# Side-chain swaps in a minibinder against a BLUF domain protein

The target was a BLUF domain-containing protein from Delftia.

Target sequence: MRENSLECFLYHSQLAPGADTTCIAGIIKAARTFNWSAGITGMLVFDGERFFQYVEGPPEQLALLVESISRDERHINFTPLFPQARLDQRRFAKWSMAYVIVEDTEPLGTISELKGPGALDKLQELLPLLDAQ

Starting binder sequence: SRFMNVLKIIFSLWEFADRTGLGSSPENLPVFDDALIKLAEGKITEDEFKQRLKGKVNEDLLKEFVERFRAMQ

Co-folded model of the target and the binder:
């Protein structure tokens, strides 16, 4: 309804040295409050070392989120896989974030080398294998 | 790996809360999330968790949430 214009963004980063579960949970806790009110949905994947996060929503709110993420010192090597890009419809319907933890870092390592929309396509191909429903 | 297990618990409980609407309001979400994280880390008990959320969230959903947490232990 309030989604006349949607954009999306995909990045990876690495957990900062010395960070622990409290740091990770704290990052996500702060994001959950903002995302809920801002209409941001997406997916966060963590493999024990690296984050991959796909986010989608209203362009201005998404830009604020991306800026906040890029300045967060609890992760390093913040690397966009493509610039904030137009999206026709959401891929993560109602609720704000799907959380995925994986124990094998190799598939995500391969994706980190891709650029552009192909990286998202590849990540989506892996979702059934990563998200053990 | 022990740290990953705590994080798996937190993420699983967040998915339940999101699916049911437990704790999903601007004024309660930060309080709910803080209590959830401390419970999963073992820093507060189930009774302390319930007490922090008393009157702030649906009681039936809170009971089911605690049962899910307990089943993960």
């Amino acid at each position: 309804m309030r989604e006349n214009s949607l954009e999306c963004f995909l990045y990876h980063s690495q957990l900062a040295p010395g960070a622990d579960t409290t740091c990770i949970a704290g990052i996500i806790k702060a994001a959950r409050t903002f995302n809920w009110s801002a209409g941001i949905t997406g997916m966060l994947v963590f493999d024990g070392e690296r984050f991959f996060q796909y986010v989608e929503g209203p362009p201005e709110q998404l830009a604020l989120l991306v800026e906040s993420i890029s300045r967060d010192e609890r992760h390093i090597n913040f690397t966009p896989l493509f610039p904030q890009a137009r999206l026709d419809q959401r891929r993560f319907a109602k609720w704000s974030m799907a959380y995925v933890i994986v124990e094998d870092t190799e598939p995500l390592g391969t994706i980190s080398e891709l650029k552009g929309p192909g990286a998202l396509d590849k990540l989506q191909e892996l979702l059934p294998l990563l998200d053990a429903q | 790996s022990r740290f990953m297990n705590v994080l798996k618990i937190i993420f699983s409980l967040w998915e339940f809360a999101d699916r049911t609407g437990l704790g999903s309001s601007p004024e309660n979400l930060p309080v709910f999330d803080d209590a959830l994280i401390k419970l999963a880390e073992g820093k507060i008990t189930e009774d302390e968790f319930k007490q922090r959320l008393k009157g702030k969230v649906n009681e039936d959903l809170l009971k089911e949430f605690v049962e899910r947490f307990r089943a993960m232990q």

Every binding outcome here was computed from predicted structures, and none was measured.

## Candidate 1: Pro26 to Leu

The starting binder served as the first template, meaning the best design so far. Its Pro26, in helix 2, rested against target Trp36. Swapping Pro26 to Leu made the binder neither more nor less potent in predicted binding. Leucine met the same tryptophan, suggesting that either nonpolar side chain could supply this contact. The template kept proline.

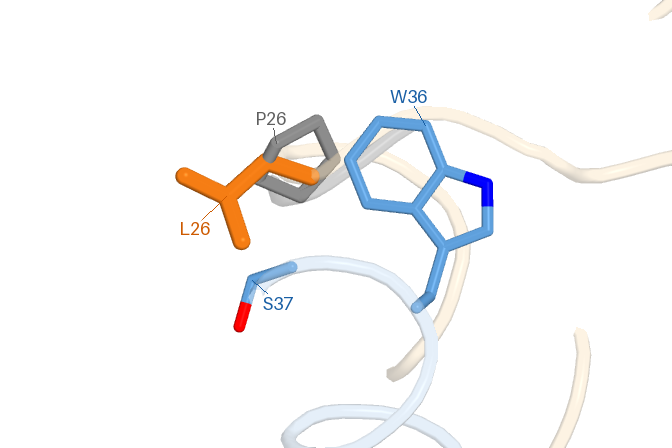
Binder Pro26 to Leu, with the old side chain in gray, the new one in orange, and target Trp36 and Ser37 in blue. Here and below, any dashes link polar atoms that lie close in one sampled model; the discussion ignores those that don't recur across predictions.

## Candidate 2: Phe11 to Asp

Phe11, in binder helix 1, packed against target Ile28, Tyr99 and Ile101. With Phe11 to Asp, the binder's predicted hold on the target loosened. This candidate could not be placed reliably on the target, so its contacts were unknown. A short, charged side chain was probably a poor substitute for a ring among hydrophobic neighbors. Phenylalanine stayed.

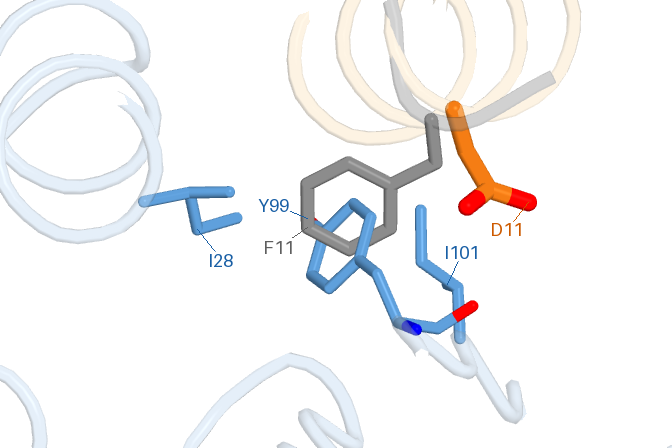
Binder Phe11 to Asp, with target Ile28, Tyr99 and Ile101.

## Candidate 3: Met4 to Ile

Near the start of helix 1, binder Met4 lay against target Phe46 and Gly48. The modelled grip of the Met4 to Ile variant neither tightened nor loosened. Isoleucine only grazed those residues and target Ile101, which suggested that close packing here contributed little. The swap was not carried forward.

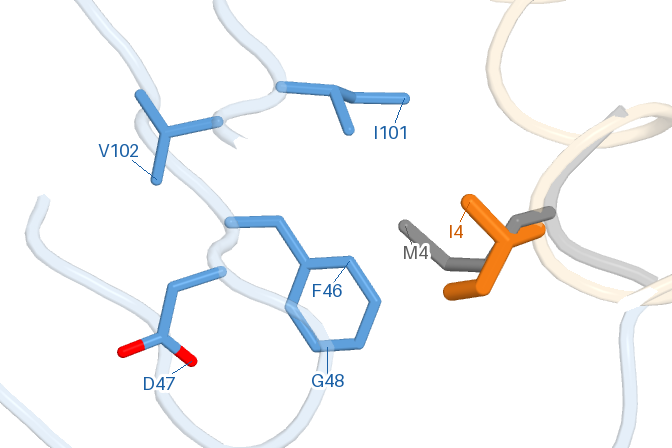
Binder Met4 to Ile, with target Phe46, Gly48 and Ile101.

## Candidate 4: Glu15 to Asn

This candidate swapped Glu15 to Asn in binder helix 1, where the glutamate had made no lasting contact with the target. Relative to the template, predicted affinity was greatly raised.

Asn15 packed against target Trp95 and Tyr99 and formed a hydrogen bond to the Tyr99 backbone. Its neighbors engaged too: binder Phe11 reached target Val100, binder Asp18 hydrogen-bonded to the backbone of target Met97, and binder Arg19 met target Trp95. A neutral amide can both donate and accept hydrogen bonds, whereas a carboxylate can only accept them and is costly to remove from water. The shorter asparagine therefore probably suited the exposed backbone of this target strand and let the helix settle against it. This candidate became the template.

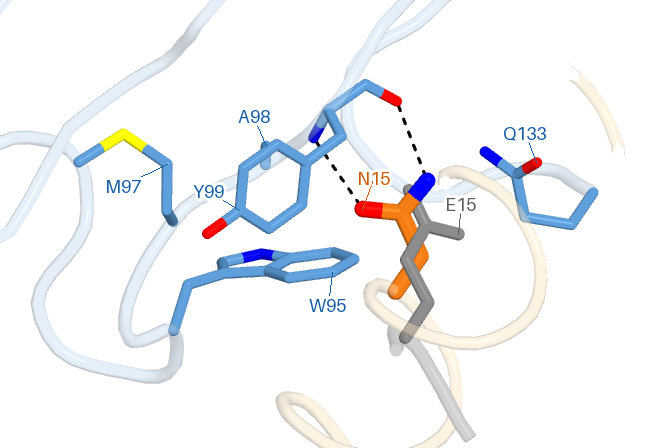
Binder Glu15 to Asn, with target Trp95, Met97 and Tyr99.

## Candidate 5: Ser25 to Asp

Ser25, in the loop between binder helices 1 and 2, only brushed target Trp36. Ser25 to Asp left predicted binding potency about where it was. The aspartate found no steady partner. Elsewhere, binder Asp18 gained packing with target Trp95 and a hydrogen bond to target Ser96, and binder Arg19 formed a salt bridge with target Asp131. The contacts did not explain why these additions brought no benefit. Serine was retained.

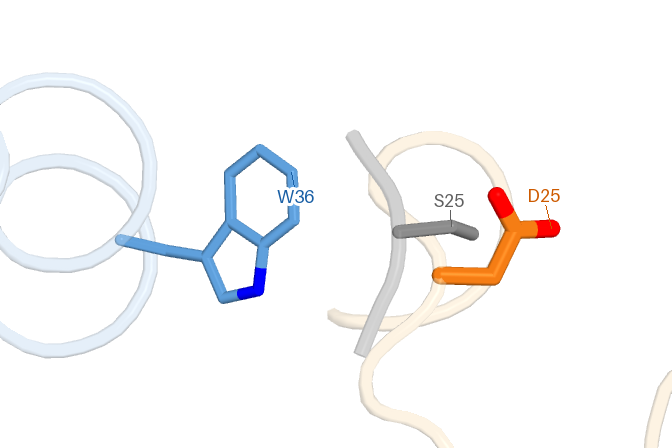
Binder Ser25 to Asp, with target Trp36.

## Candidate 6: Arg19 to Lys

Binder Arg19, late in helix 1, leaned on target Trp95. With Arg19 to Lys, the computed hold on the target was essentially unchanged. Lysine lay against the same ring, plausibly because both residues offer a long hydrocarbon stem with a positive tip. The template kept arginine.

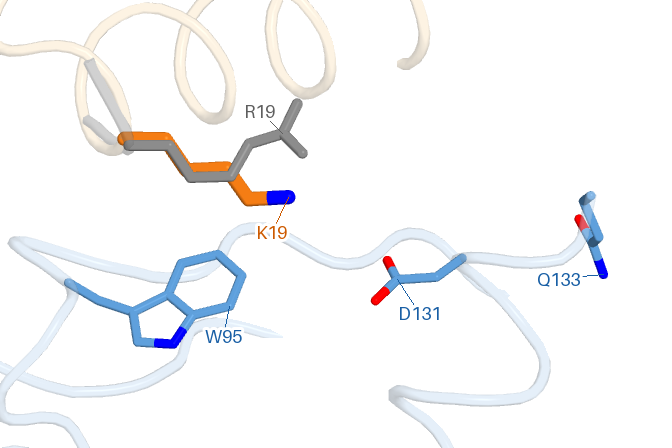
Binder Arg19 to Lys, with target Trp95, Asp131 and Gln133.

## Candidate 7: Ser24 to Lys

The binder's loop residue Ser24 made glancing contact with target Trp36. The predicted grip of the Ser24 to Lys variant was neither tighter nor looser. Lysine packed against that tryptophan and hydrogen-bonded to target Ser96, but binder Leu29 lost its own contact with the ring. Gain and loss may have cancelled, and the swap was set aside.

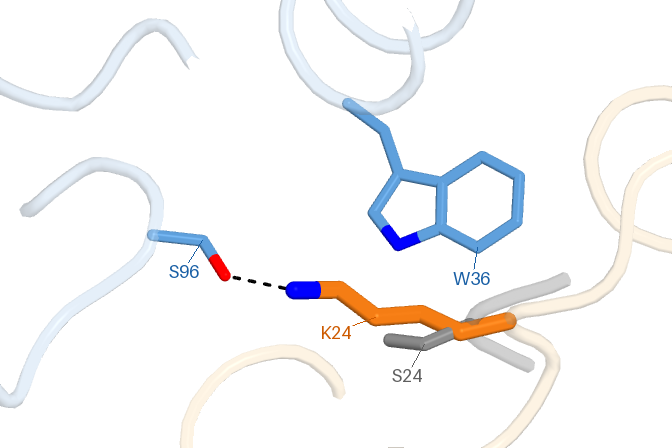
Binder Ser24 to Lys, with target Trp36 and Ser96.

## Candidate 8: Asn15 to Tyr

Binder Asn15, which touched target Trp95 and Tyr99 and hydrogen-bonded to the latter's backbone, was swapped to Tyr. Computed affinity fell far below that of the template. Tyrosine still reached target Trp95 but lost both interactions with Tyr99. Together with the earlier glutamate, this implied that the site favored a compact side chain able to pair with the strand backbone, a role that aromatic bulk could not fill. Asparagine stayed.

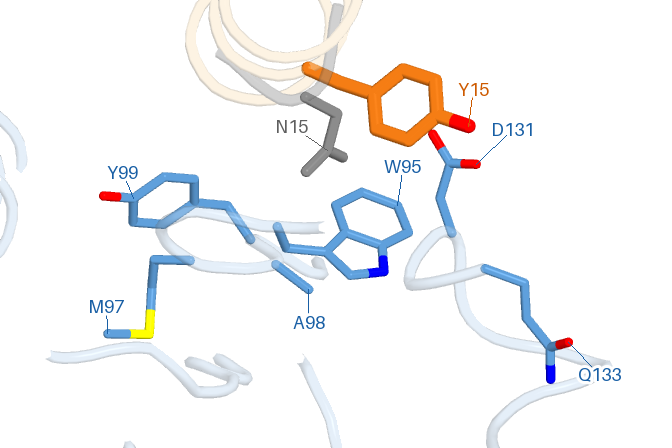
Binder Asn15 to Tyr, with target Trp95, Ala98 and Tyr99.

## Candidate 9: Gly23 to Val

Gly23, in the binder loop after helix 1, had no consistent contact with the target. Gly23 to Val rendered the binder more potent in predicted binding.

Valine packed against target Trp36, and binder Asp34 added packing against target Lys29. Two interactions disappeared: the hydrogen bond from binder Asp18 to the backbone of target Met97, and the contact of binder Ile37 with target Lys29. Covering more of the tryptophan with a small hydrophobic group probably outweighed those losses, and replacing a flexible glycine may also have steadied the loop. This candidate, carrying Asn15 and Val23, became the template.

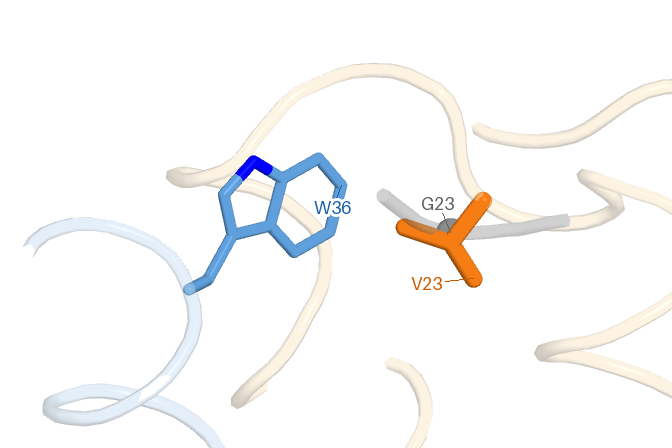
Binder Gly23 to Val, with target Trp36.

## Candidate 10: Phe11 to His

Binder Phe11 now sat among target Ile28, Tyr99, Val100 and Ile101. With Phe11 to His, the modelled hold on the target loosened sharply. Histidine kept the three strand contacts, reached target Gln133 and hydrogen-bonded to the backbone of target Tyr99, but no longer touched Ile28.

Binder Met4 and Asn15 also lost packing against target Phe46 and Tyr99, respectively, while binder Leu7 and Ile37 picked up target Ile101 and Lys29. The smaller, more polar ring probably filled this hydrophobic site too poorly for a new hydrogen bond to compensate. The template stood.

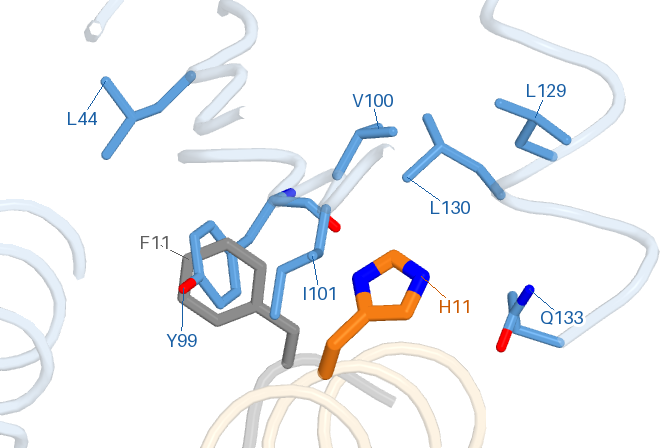
Binder Phe11 to His, with target Tyr99, Val100, Ile101 and Gln133.

## Candidate 11: Met4 to Leu

Binder Met4 still contacted target Phe46 and Gly48. The expected grip of the Met4 to Leu variant roughly matched the template's. Leucine kept target Phe46 and traded Gly48 for Ile101. As with isoleucine, the position seemed tolerant of a similarly sized hydrophobic residue with a different shape. Methionine was retained.

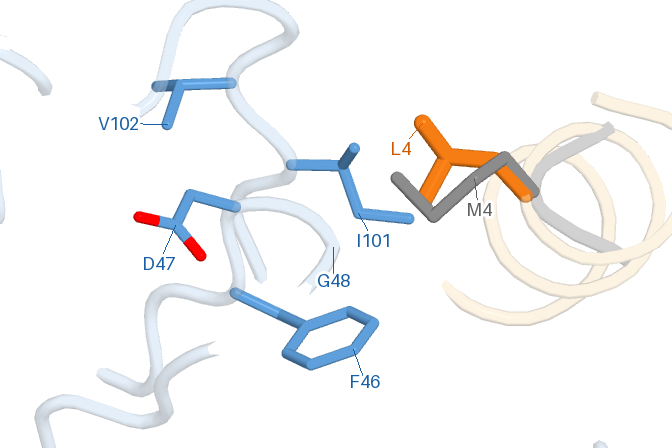
Binder Met4 to Leu, with target Phe46, Gly48 and Ile101.

## Candidate 12: Lys43 to Thr

Lys43 to Thr altered the binder loop after helix 2, where the lysine had just skimmed target Thr22. Relative to the template, predicted affinity was neither raised nor lowered. Threonine made no persistent target contact, so the lysine's light touch had presumably been worth little. The swap was not kept.

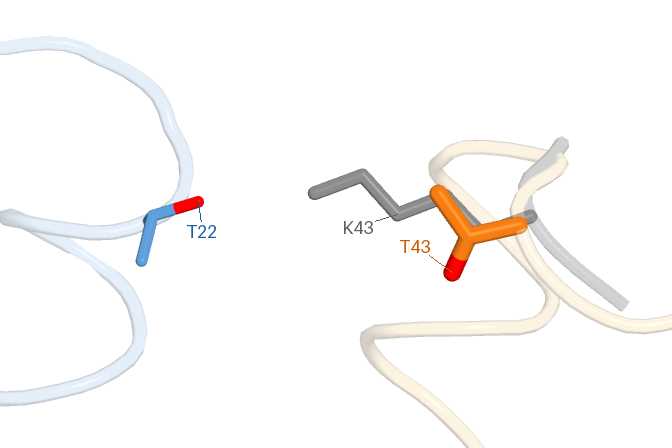
Binder Lys43 to Thr, with target Thr22.

## Candidate 13: Lys43 to His

The same binder lysine, with its faint contact to target Thr22, was next swapped to His. The binder was predicted to be about as potent as before. Histidine did not engage the target steadily, although binder Ile37 regained contact with target Lys29. Position 43 appeared too peripheral for these differences in chemistry to matter, and lysine stayed.

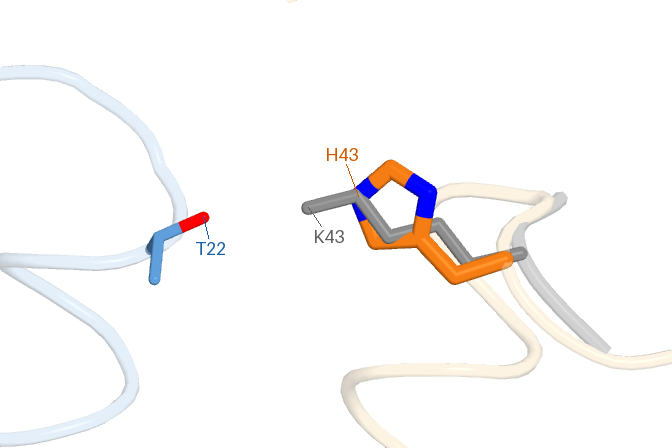
Binder Lys43 to His, with target Thr22.

## Candidate 14: Ser24 to Glu

Binder Ser24 lay just within reach of target Trp36. With Ser24 to Glu, the predicted hold on the target remained much the same. Glutamate likewise only brushed the ring. Both charges had now been tolerated here, probably because the charged tip of a loop residue can remain in water. The template kept serine.

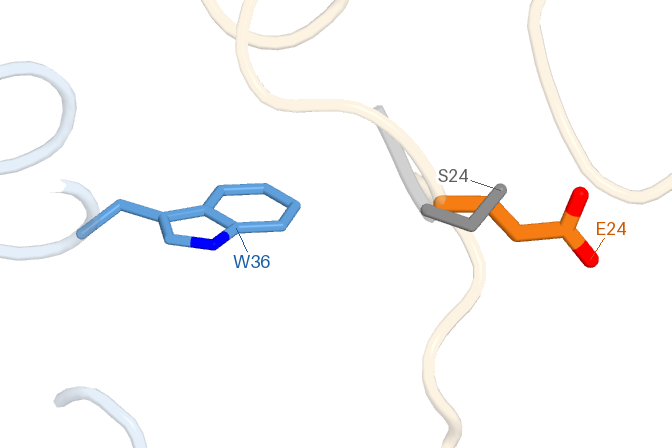
Binder Ser24 to Glu, with target Trp36.

## Candidate 15: Phe11 to Tyr

Phe11 to Tyr added a hydroxyl to the binder ring that contacted target Ile28, Tyr99, Val100 and Ile101. The computed grip of this variant loosened. Tyrosine kept all those partners, and binder Leu7 and Ile37 gained target Ile101 and Lys29, respectively, so the contacts alone did not explain the decline. A cost for burying a polar group would fit this result, along with those for aspartate and histidine. Phenylalanine remained.

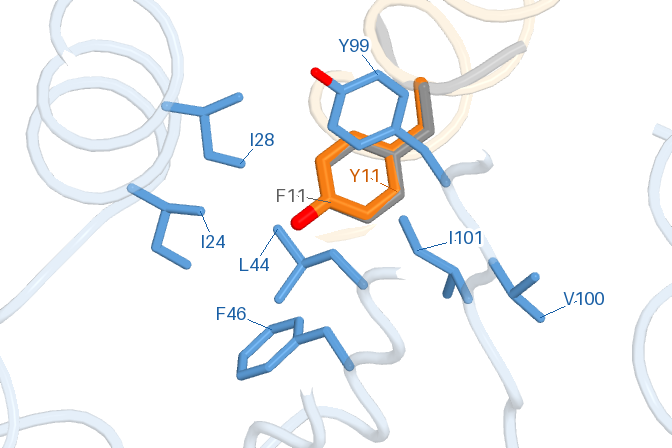
Binder Phe11 to Tyr, with target Ile28, Leu44, Phe46, Tyr99 and Ile101.

## Candidate 16: Trp14 to Glu

Trp14, in binder helix 1, spanned target Ile28, Arg32 and Tyr99 before it was swapped to Glu. Relative to the template, modelled affinity was greatly lowered. Glutamate retained target Arg32 and Tyr99 and formed a salt bridge with the arginine, but lost Ile28.

Binder Asp18 gave up its own salt bridge to target Arg32 and hydrogen-bonded to the backbones of target Ser96 and Met97. Binder Asp33 lost packing against target Arg32 and binder Val23 left target Trp36, although binder Ile37 gained target Lys29. The new ion pair thus seemed merely to replace an existing one, at the price of a broad hydrophobic surface. Tryptophan stayed.

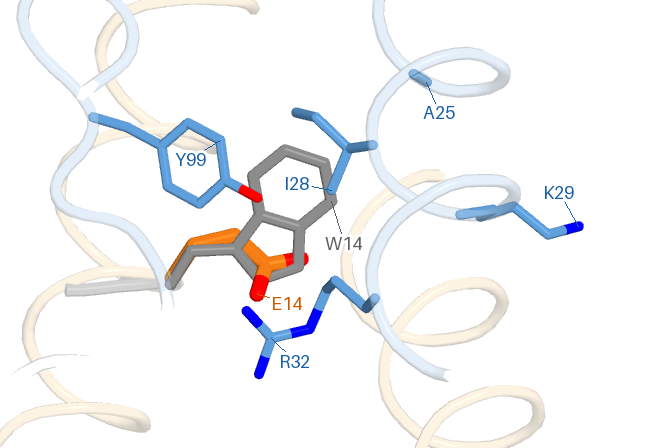
Binder Trp14 to Glu, with target Ile28, Arg32 and Tyr99.

## Candidate 17: Glu41 to Asn

Glu41, late in binder helix 2, hydrogen-bonded to target Thr22. Glu41 to Asn made no appreciable difference to predicted binding potency. Asparagine bonded to the adjacent target Thr21 instead, apparently an even exchange between neighboring polar partners. The template kept glutamate.

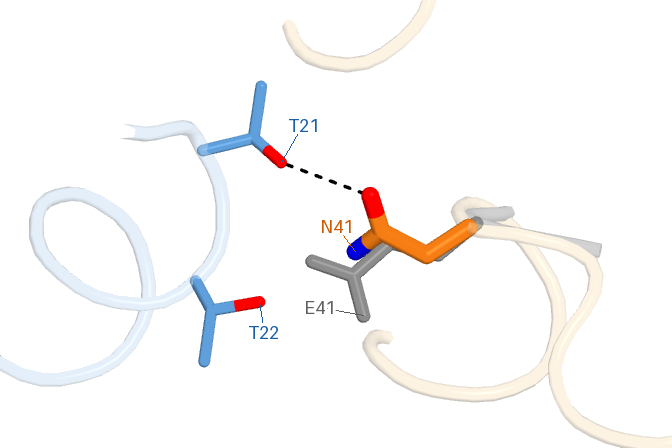
Binder Glu41 to Asn, with target Thr21 and Thr22.

## Candidate 18: Leu29 to Trp

Leu29, in binder helix 2, nestled against target Arg32 and Trp36. With Leu29 to Trp, the binder's expected hold loosened. Tryptophan kept both partners and added target Ser96. However, binder Asp18 exchanged its salt bridge with target Arg32 for a hydrogen bond to the Ser96 backbone, and binder Val23 and Asp34 lost packing against target Trp36 and Lys29, respectively. The large ring probably crowded its neighbors out of useful positions. Leucine was retained.

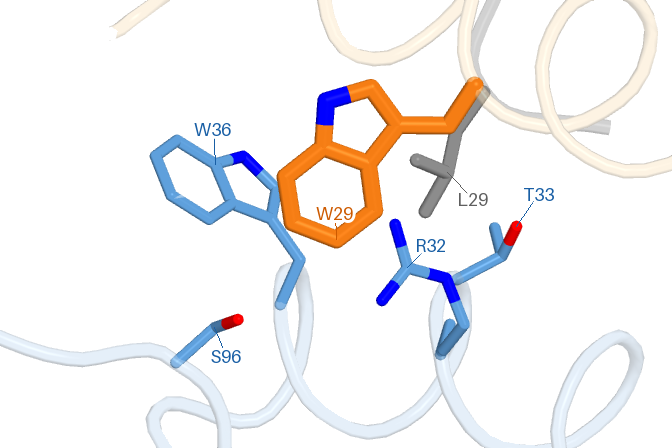
Binder Leu29 to Trp, with target Arg32, Trp36 and Ser96.

## Candidate 19: Lys8 to Ser

Lys8, in binder helix 1, lay along target Ile101 and Glu103 and formed a salt bridge with the glutamate. The predicted grip of the Lys8 to Ser variant neither tightened nor loosened. Serine only grazed target Ile101, and the salt bridge was gone. That ion pair may have contributed little, as is common where water competes for the charges. The template was unchanged.

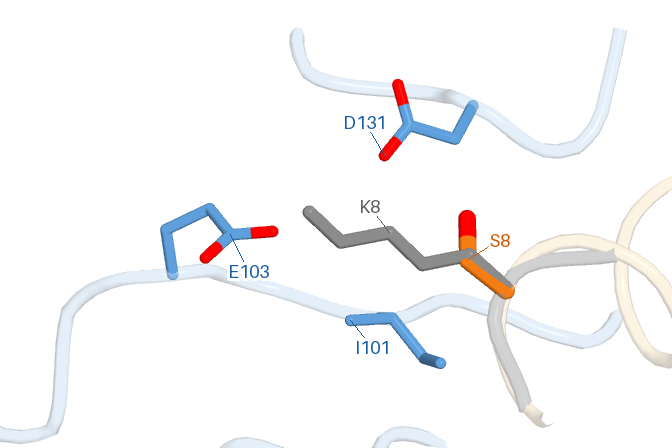
Binder Lys8 to Ser, with target Ile101 and Glu103.

## The final design and the target's preferences

Candidate 9 was the best design overall. It combined Glu15 to Asn with Gly23 to Val, had a confidently modelled interface, and was predicted to bind far better than the starting binder.

Final binder sequence: SRFMNVLKIIFSLWNFADRTGLVSSPENLPVFDDALIKLAEGKITEDEFKQRLKGKVNEDLLKEFVERFRAMQ

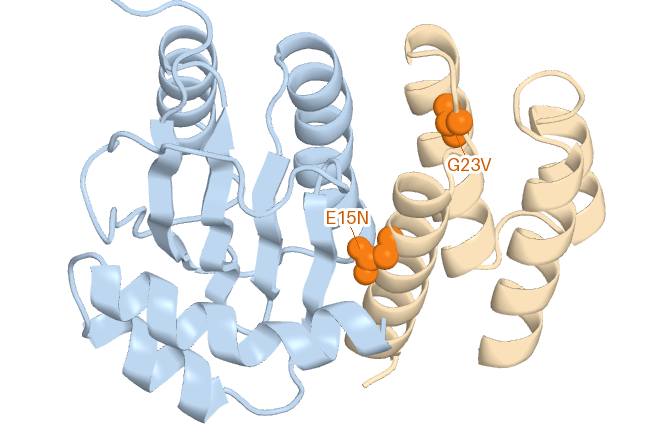
The whole final complex, with the target in pale blue, the binder in pale orange, and binder Asn15 and Val23 as orange spheres.

The predictions favored an interface centered on binder positions 11, 14 and 15. Phe11 and Trp14 laid large aromatic side chains between Ile28 on a target helix and the target strand around Tyr99, while Asn15 offered a short, neutral amide to that strand's backbone. Around target Trp36, modest hydrophobic residues fared well, namely valine at binder position 23 and leucine at 29.

Binder Asp18 and Asp33 paired with target Arg32, and binder Asp34 with target Lys29. Binder Phe3, Val6, Leu7 and Ile37 added packing around target Thr21, Ile24 and Ala25. None of these was swapped, so their importance could only be inferred. Binder positions 4, 8, 19, 24, 25, 26, 41 and 43 tolerated the alternatives tried without benefiting from them.

The predictions disfavored polar groups at binder position 11, an acid in place of the ring at 14, glutamate or tyrosine at 15, and the bulk of tryptophan at 29. They gave no net reward for a new hydrogen bond or salt bridge that came at the expense of the central hydrophobic packing.